Interviewer: The target is RNA signal recognition particle, with this sequence: MDYVDLFALPLPKKNLAKYRRTAQIFARVIKEFGAVEYREFVGDDLHPKGMTPFTKNIKLKKGEVLVCAYIVYPSRAGRDRGNKKMMADPRMKKMMEEMSKKPLFDVKRMLYGGFKTIVRM

The starting minibinder is: MSKKKSSNGFMLFFTASEVPAKMVPEIVKKIGGKSEKEFDINESIKLKATMKGDKLSLKLTDKASGVSVTQHHKYDKKKNKYEITKVT

Modelled complex:
Amino acid sequence: MDYVDLFALPLPKKNLAKYRRTAQIFARVIKEFGAVEYREFVGDDLHPKGMTPFTKNIKLKKGEVLVCAYIVYPSRAGRDRGNKKMMADPRMKKMMEEMSKKPLFDVKRMLYGGFKTIVRM
Amino acid sequence: MSKKKSSNGFMLFFTASEVPAKMVPEIVKKIGGKSEKEFDINESIKLKATMKGDKLSLKLTDKASGVSVTQHHKYDKKKNKYEITKVT
């Protein structure tokens, strides 16, 4: 069954264009390292009445949007190998360098985890 | 079966993305004039700091997988701080 990495992060709107360009490079890298699907989403309808909103755990500052993303791998083992191996890739090292110089978002406020697929259409 | 923990390269990427922006002044203080020092950043990531002249190298290692990256810095006298030059 597929294995999925899920991300949720606060993103300053001013950084959205650079974030999108960086994500396009990232998409090429993870495809080469075994990802079979990848999507990035900007939050839109986040405050459903009667339910705990996403923004309870990621409280947005003025000028921020919520971004969610997922990466699908064919297996947990493939995800672990791919994530390990891609860290040596020059494109990943360049992204780390650029984030260190000028962060696109606050990494400490990000939610991240791995999930087993239990249903697929 | 091996007792090796599964690796998670994203923890290394995310930790490395933050270290120079938030922690370099504190790391320099912890080195305390020595040429190198090792310590844990968190439960998953070990840091080895090496100082030679005006250069500071921060090697971050994911303890579970052994994968590492090194952030290289050079001291900027005009700004009175270390600035990242590259990641290897």

Designer: Every structure and every effect on binding here comes from computational prediction, not measurement.

Interviewer: What do the binder substitutions S65Q, V69L and T88E do in the first trial?

Designer: Together they are predicted to impair binding. L69 in strand 4 still rests on target M96, loop residue Q65 makes a backbone hydrogen bond to target K84, and E88 stays peripheral. Elsewhere, binder E18 loses target V107 and binder V87 loses target K93, suggesting a poorer fit.

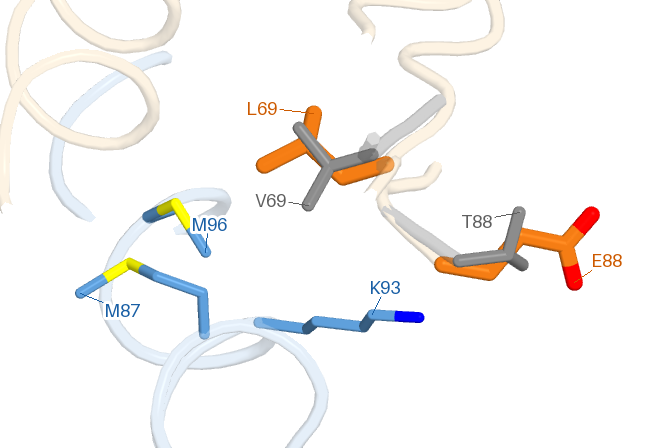
V69L and T88E near target M87, K93 and M96, with old side chains gray, new ones orange and target residues blue. These views use one predicted model apiece and draw its polar contacts as dashes; the text goes by what most predictions agree on, which may be fewer bonds.

Interviewer: And V87N, in strand 5 of the starting design?

Designer: Predicted binding is far weaker. The valine lies against target K93, M96 and E97, whereas the variant has no reliable placement. A polar amide probably suits that patch of methionine and side-chain carbons poorly.

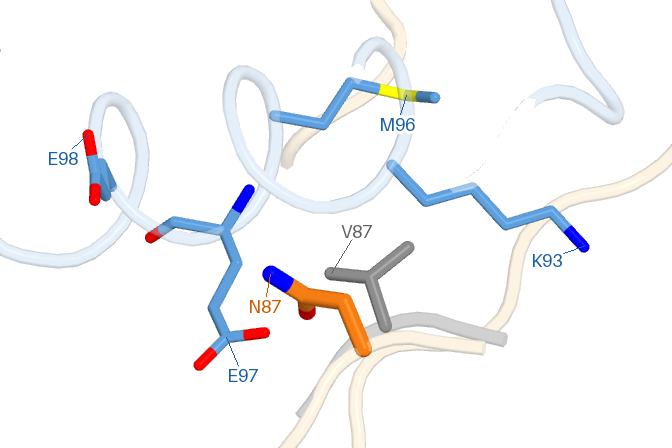
V87N laid onto the earlier pose, beside target K93, M96 and E97.

Interviewer: What about S6N?

Designer: Predicted binding is essentially unchanged. Neither side chain at this loop position keeps steady contact with the target.

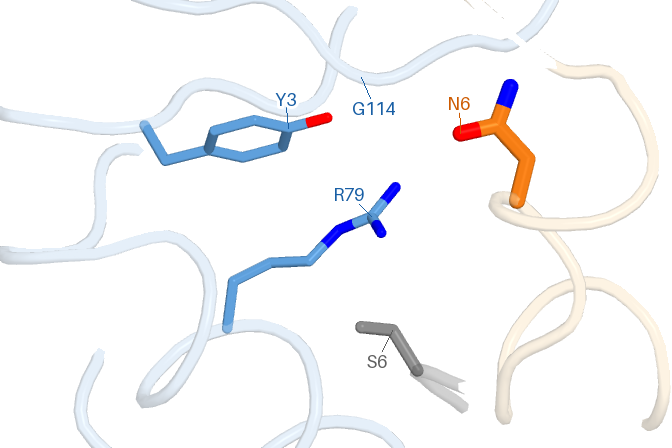
S6N near target Y3, R79 and G114, with the old binder laid onto the new pose.

Interviewer: How do N8L, L12S and I84L fare together?

Designer: They underperform in silico, leaving the pose uncertain. Beforehand, binder N8 hydrogen-bonds to target Y112, L12 grazes target M87, and I84 leans on target K101. Leucine cannot make asparagine's side-chain hydrogen bond, but any of these substitutions could be responsible.

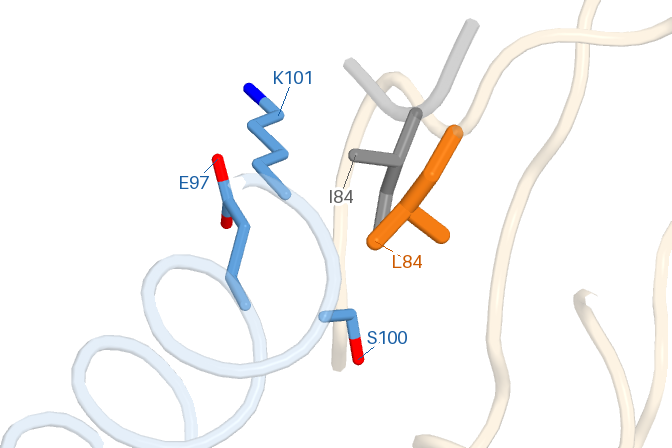
I84L beside target E97, S100 and K101.

Interviewer: What happens with E18V, in helix 1?

Designer: Expected affinity stays about level, so the start remains the current lead. Valine still touches target V107 and K108. It removes a negative charge near target D106 but gives up a hydrogen bond to the target's K108 backbone, and those effects may cancel.

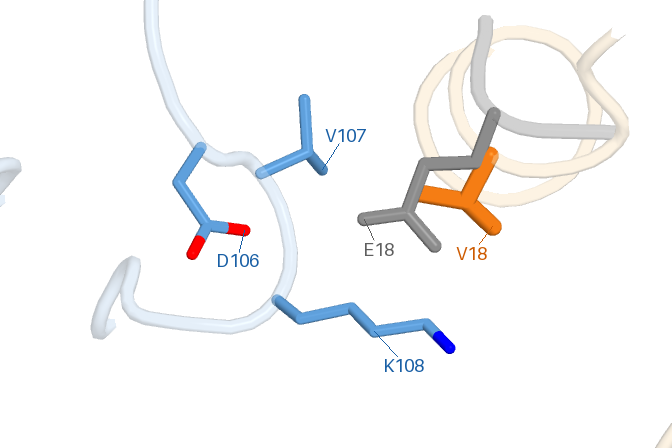
E18V with target D106, V107 and K108.

Interviewer: And F13V, in the same helix?

Designer: It is expected to reduce affinity. The phenylalanine sits among target M87, M92, M95 and M96, whose flexible, nonpolar side chains can mould around a ring. Valine is probably too short for that space, and the variant cannot be placed with confidence.

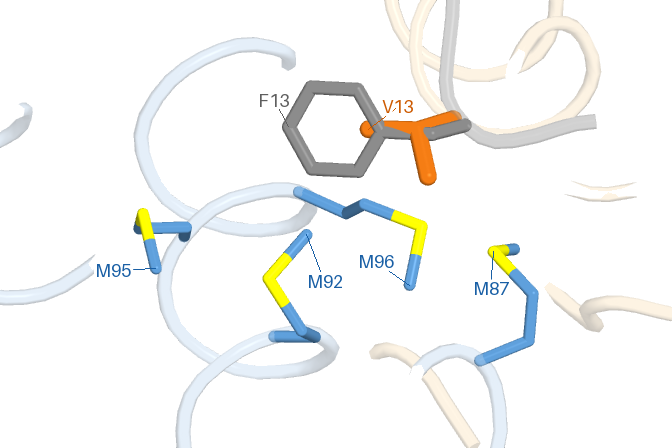
F13V among target M87, M92, M95 and M96.

Interviewer: What comes of pairing N8M with F14M?

Designer: The predicted effect is negative. Binder M8 loses the hydrogen bond to target Y112. Binder M14 keeps target V107 and M110 but trades F7 for F105. Nearby, binder F10 leaves target I71 and N83 for M110, so the cost may be spread across this region.

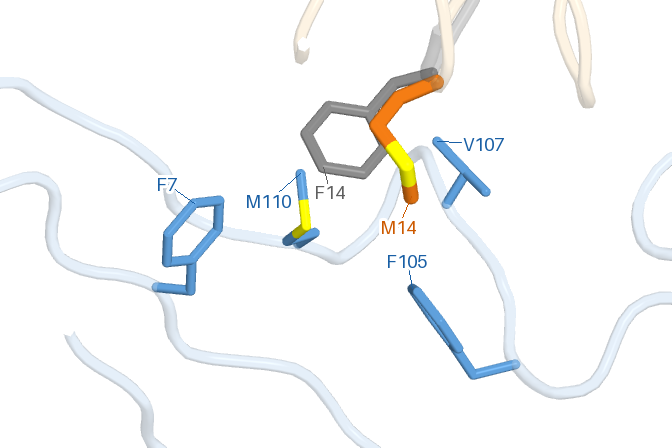
F14M with target F7, F105, V107 and M110.

Interviewer: How about F10M with S17I?

Designer: This pair is predicted to improve binding and becomes the current lead. Binder M10, in the loop, keeps target F7, F26, M86 and Y112 while letting go of I71 and N83. In helix 1, I17 meets target M99 as serine does, but offers more nonpolar surface. That could help, though neither substitution is tested alone.

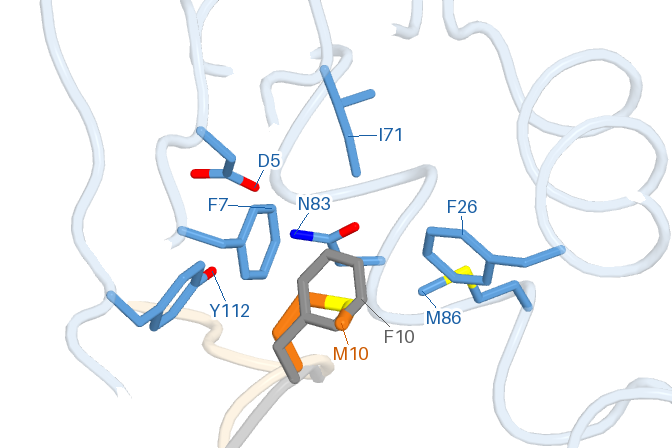
F10M amid target F7, F26, I71, N83, M86 and Y112.

Interviewer: What do K22F and V67L do to that design?

Designer: They are expected to reduce affinity sharply, and no dependable pose emerges. Phenylalanine cannot keep binder K22's salt bridge with target D106. Leucine might also crowd target K84 and M87, where binder V67 sits.

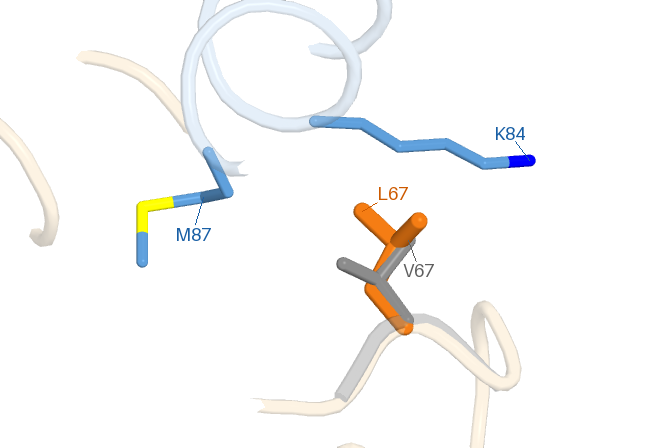
V67L laid onto the earlier pose, next to target K84 and M87.

Interviewer: And M10Q with E18Q?

Designer: The variant underperforms badly in silico, with its placement unresolved. E18Q removes a like charge near target D106, while M10Q puts a polar amide where methionine meets target F7, F26, M86 and Y112. The latter looks costlier, but this trial cannot separate them.

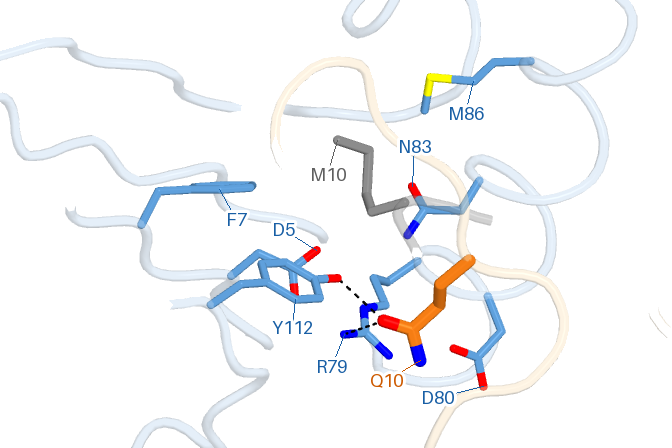
M10Q near target F7, N83, M86 and Y112.

Interviewer: What does M11T do?

Designer: The predicted effect is neutral, and it is not carried forward. Methionine at this helix 1 position rests on target Y112, which threonine only brushes, so that contact seems dispensable.

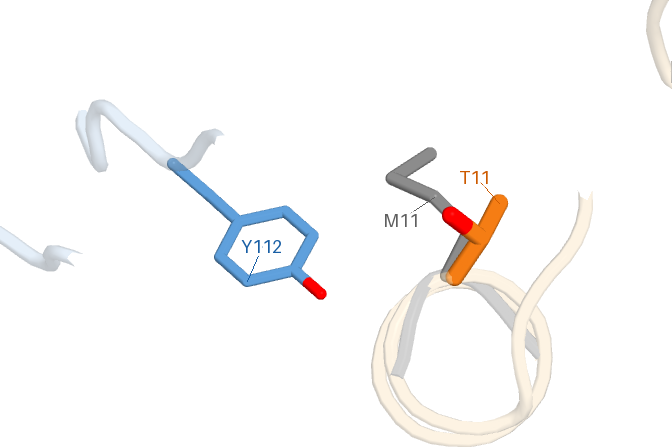
M11T beside target Y112.

Interviewer: And M10Q by itself?

Designer: Predicted binding is much weaker, with no trustworthy pose. Glutamine is close to methionine in size, which points to polarity as the problem: the target's F7, F26 and M86 offer a buried amide little to replace the water it sheds.

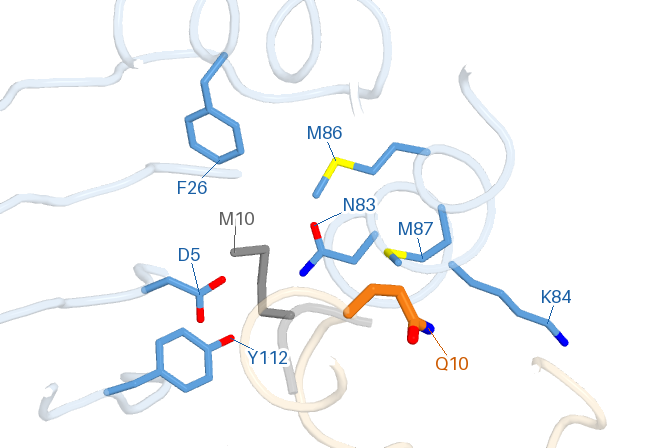
M10Q with target F26, N83, M86 and Y112.

Interviewer: How does A16K with V87E turn out?

Designer: The predicted effect is strongly negative, and the binder's position becomes uncertain. Binder A16 and V87 both lie against target M96, so both substitutions would bring charge to a nonpolar surface. E87 might also be repelled by target E97.

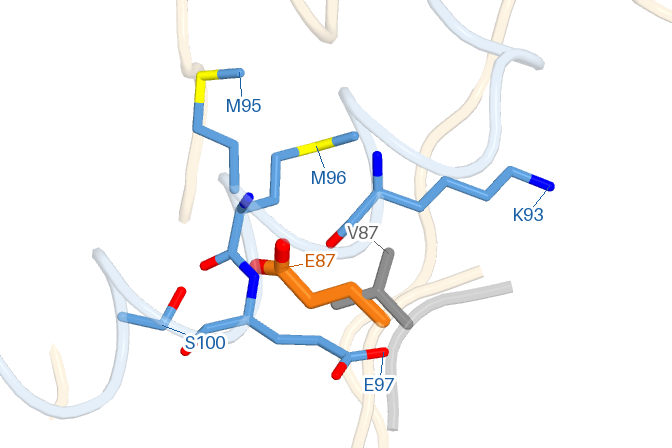
V87E laid onto the earlier pose, near target K93, M96 and E97.

Interviewer: What about S7T and N8Y, in the loop?

Designer: They are predicted to impair binding severely. In the current lead, S7 touches target D80 and N8 hydrogen-bonds to target Y112. The bulkier replacements may not fit, but without a credible pose that remains a guess.

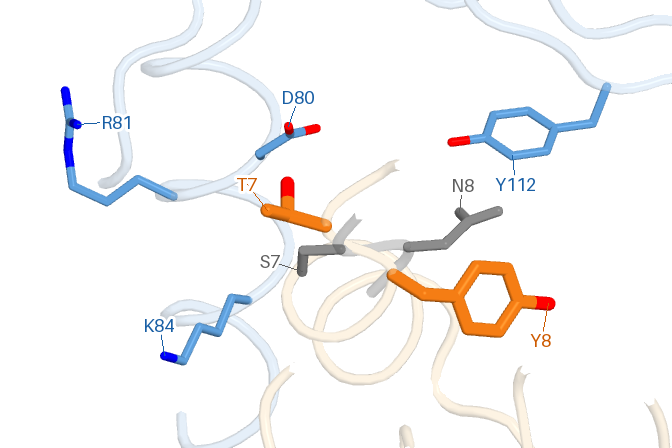
S7T and N8Y laid onto the earlier pose, with target D80, R81, K84 and Y112.

Interviewer: And P20G, in helix 1?

Designer: Predicted binding is far stronger, making this the current lead. Proline has no steady target contact, glycine merely skims target S100, and binder A16 loses its backbone hydrogen bond to that serine. These contacts don't explain the gain. Proline disrupts helices, so removing it may let this one settle better.

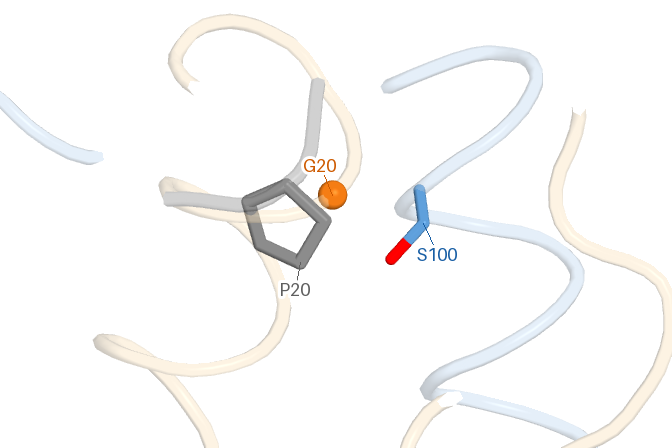
P20G beside target S100.

Interviewer: What follows from adding S6K, S65T and Q71H?

Designer: They are expected to enhance affinity, and all three join the current lead. Binder K6 lies against target R76 despite their like charges, replacing serine's hydrogen bond. T65 and H71 hardly reach target K84 and S100, respectively. The benefit may be indirect: binder S7 gains a backbone hydrogen bond to target R76, while target Y112 gains one from binder M10 and contact with binder F14. No single substitution can take the credit.

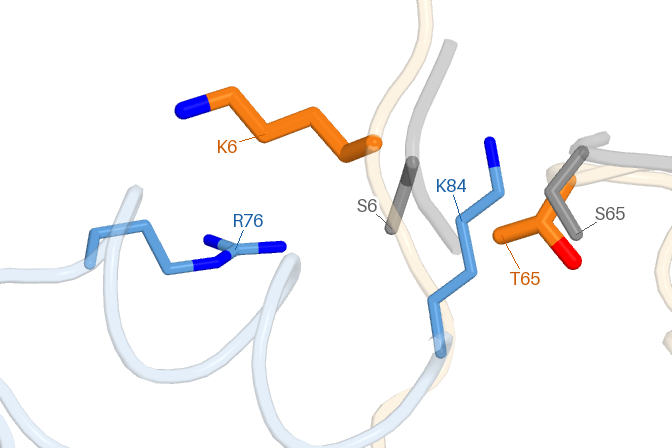
S6K and S65T with target R76 and K84.

Interviewer: How do N8D, F13L and V67I compare?

Designer: They underperform the current lead in silico. Binder D8 gains a salt bridge with target R79 and a hydrogen bond to target Y112. However, L13 loses target M95, I67 loses target M87, and the backbone hydrogen bonds from binder S7 and M10 disappear. Those losses plausibly outweigh the gains.

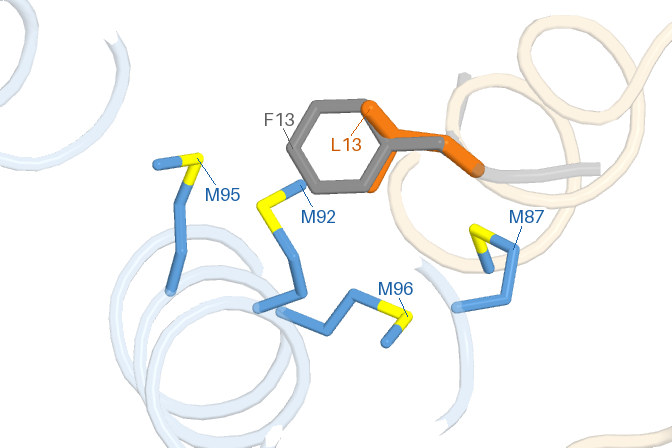
F13L among target M87, M92, M95 and M96.

Interviewer: And G9E, T65E and K86Y?

Designer: That combination is predicted to impair binding. Binder E9 settles against target N83, K84 and M87, E65 forms a salt bridge with target K84, and Y86 scarcely meets target E97. Yet the same backbone hydrogen bonds vanish and binder M10 loses target F26, suggesting that the loop shifts unfavorably.

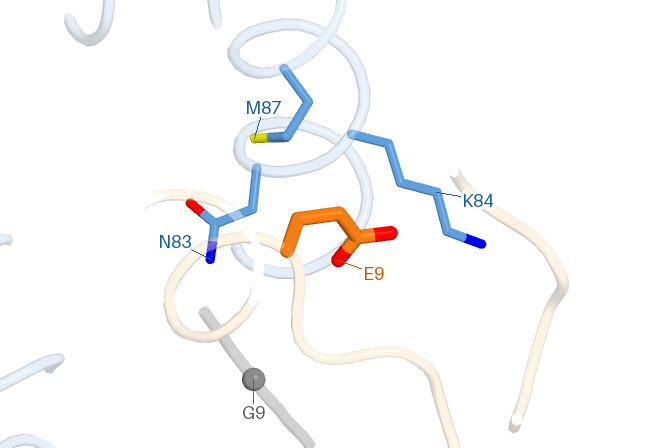
G9E near target N83, K84 and M87, with the old binder laid onto the new pose.

Interviewer: Which design ranks best overall?

Designer: The one carrying S6K, F10M, S17I, P20G, S65T and Q71H. Its predicted binding is far stronger than the start's, and its interface is modelled with confidence. Its sequence is: MSKKKKSNGMMLFFTAIEVGAKMVPEIVKKIGGKSEKEFDINESIKLKATMKGDKLSLKLTDKATGVSVTHHHKYDKKKNKYEITKVT

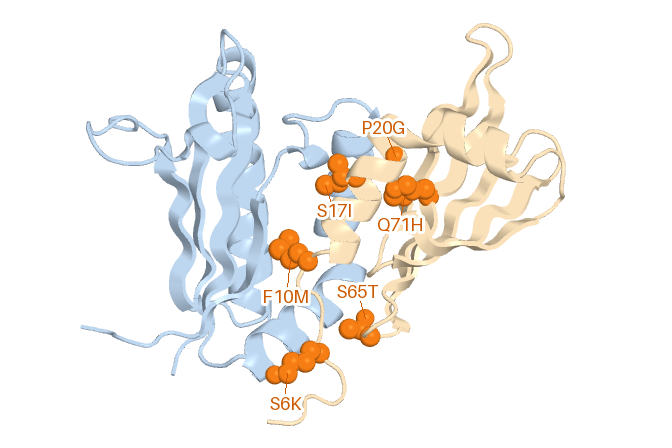
The final complex, with the target pale blue, the binder pale orange and side chains that differ from the start as orange spheres.

Interviewer: So what does this target want from a binder?

Designer: The predictions favor nonpolar side chains against its methionine-rich face. Binder M10 meets target F7, F26, M86 and Y112; F13 fills the target's methionine cluster; F14 covers target F7, V107 and M110; and I17 reaches target M96, M99 and V107. Compact binder residues A16, V67, V69 and V87 complete that surface. At the edges, the favored design keeps binder K22 paired with target D106, and its loop backbone bonded to target R76 and Y112. The predictions also strongly prefer glycine to proline at binder position 20.

They argue against polar side chains at binder positions 10 and 87, against shrinking F13, and against adding salt bridges at the expense of nonpolar packing and backbone hydrogen bonds.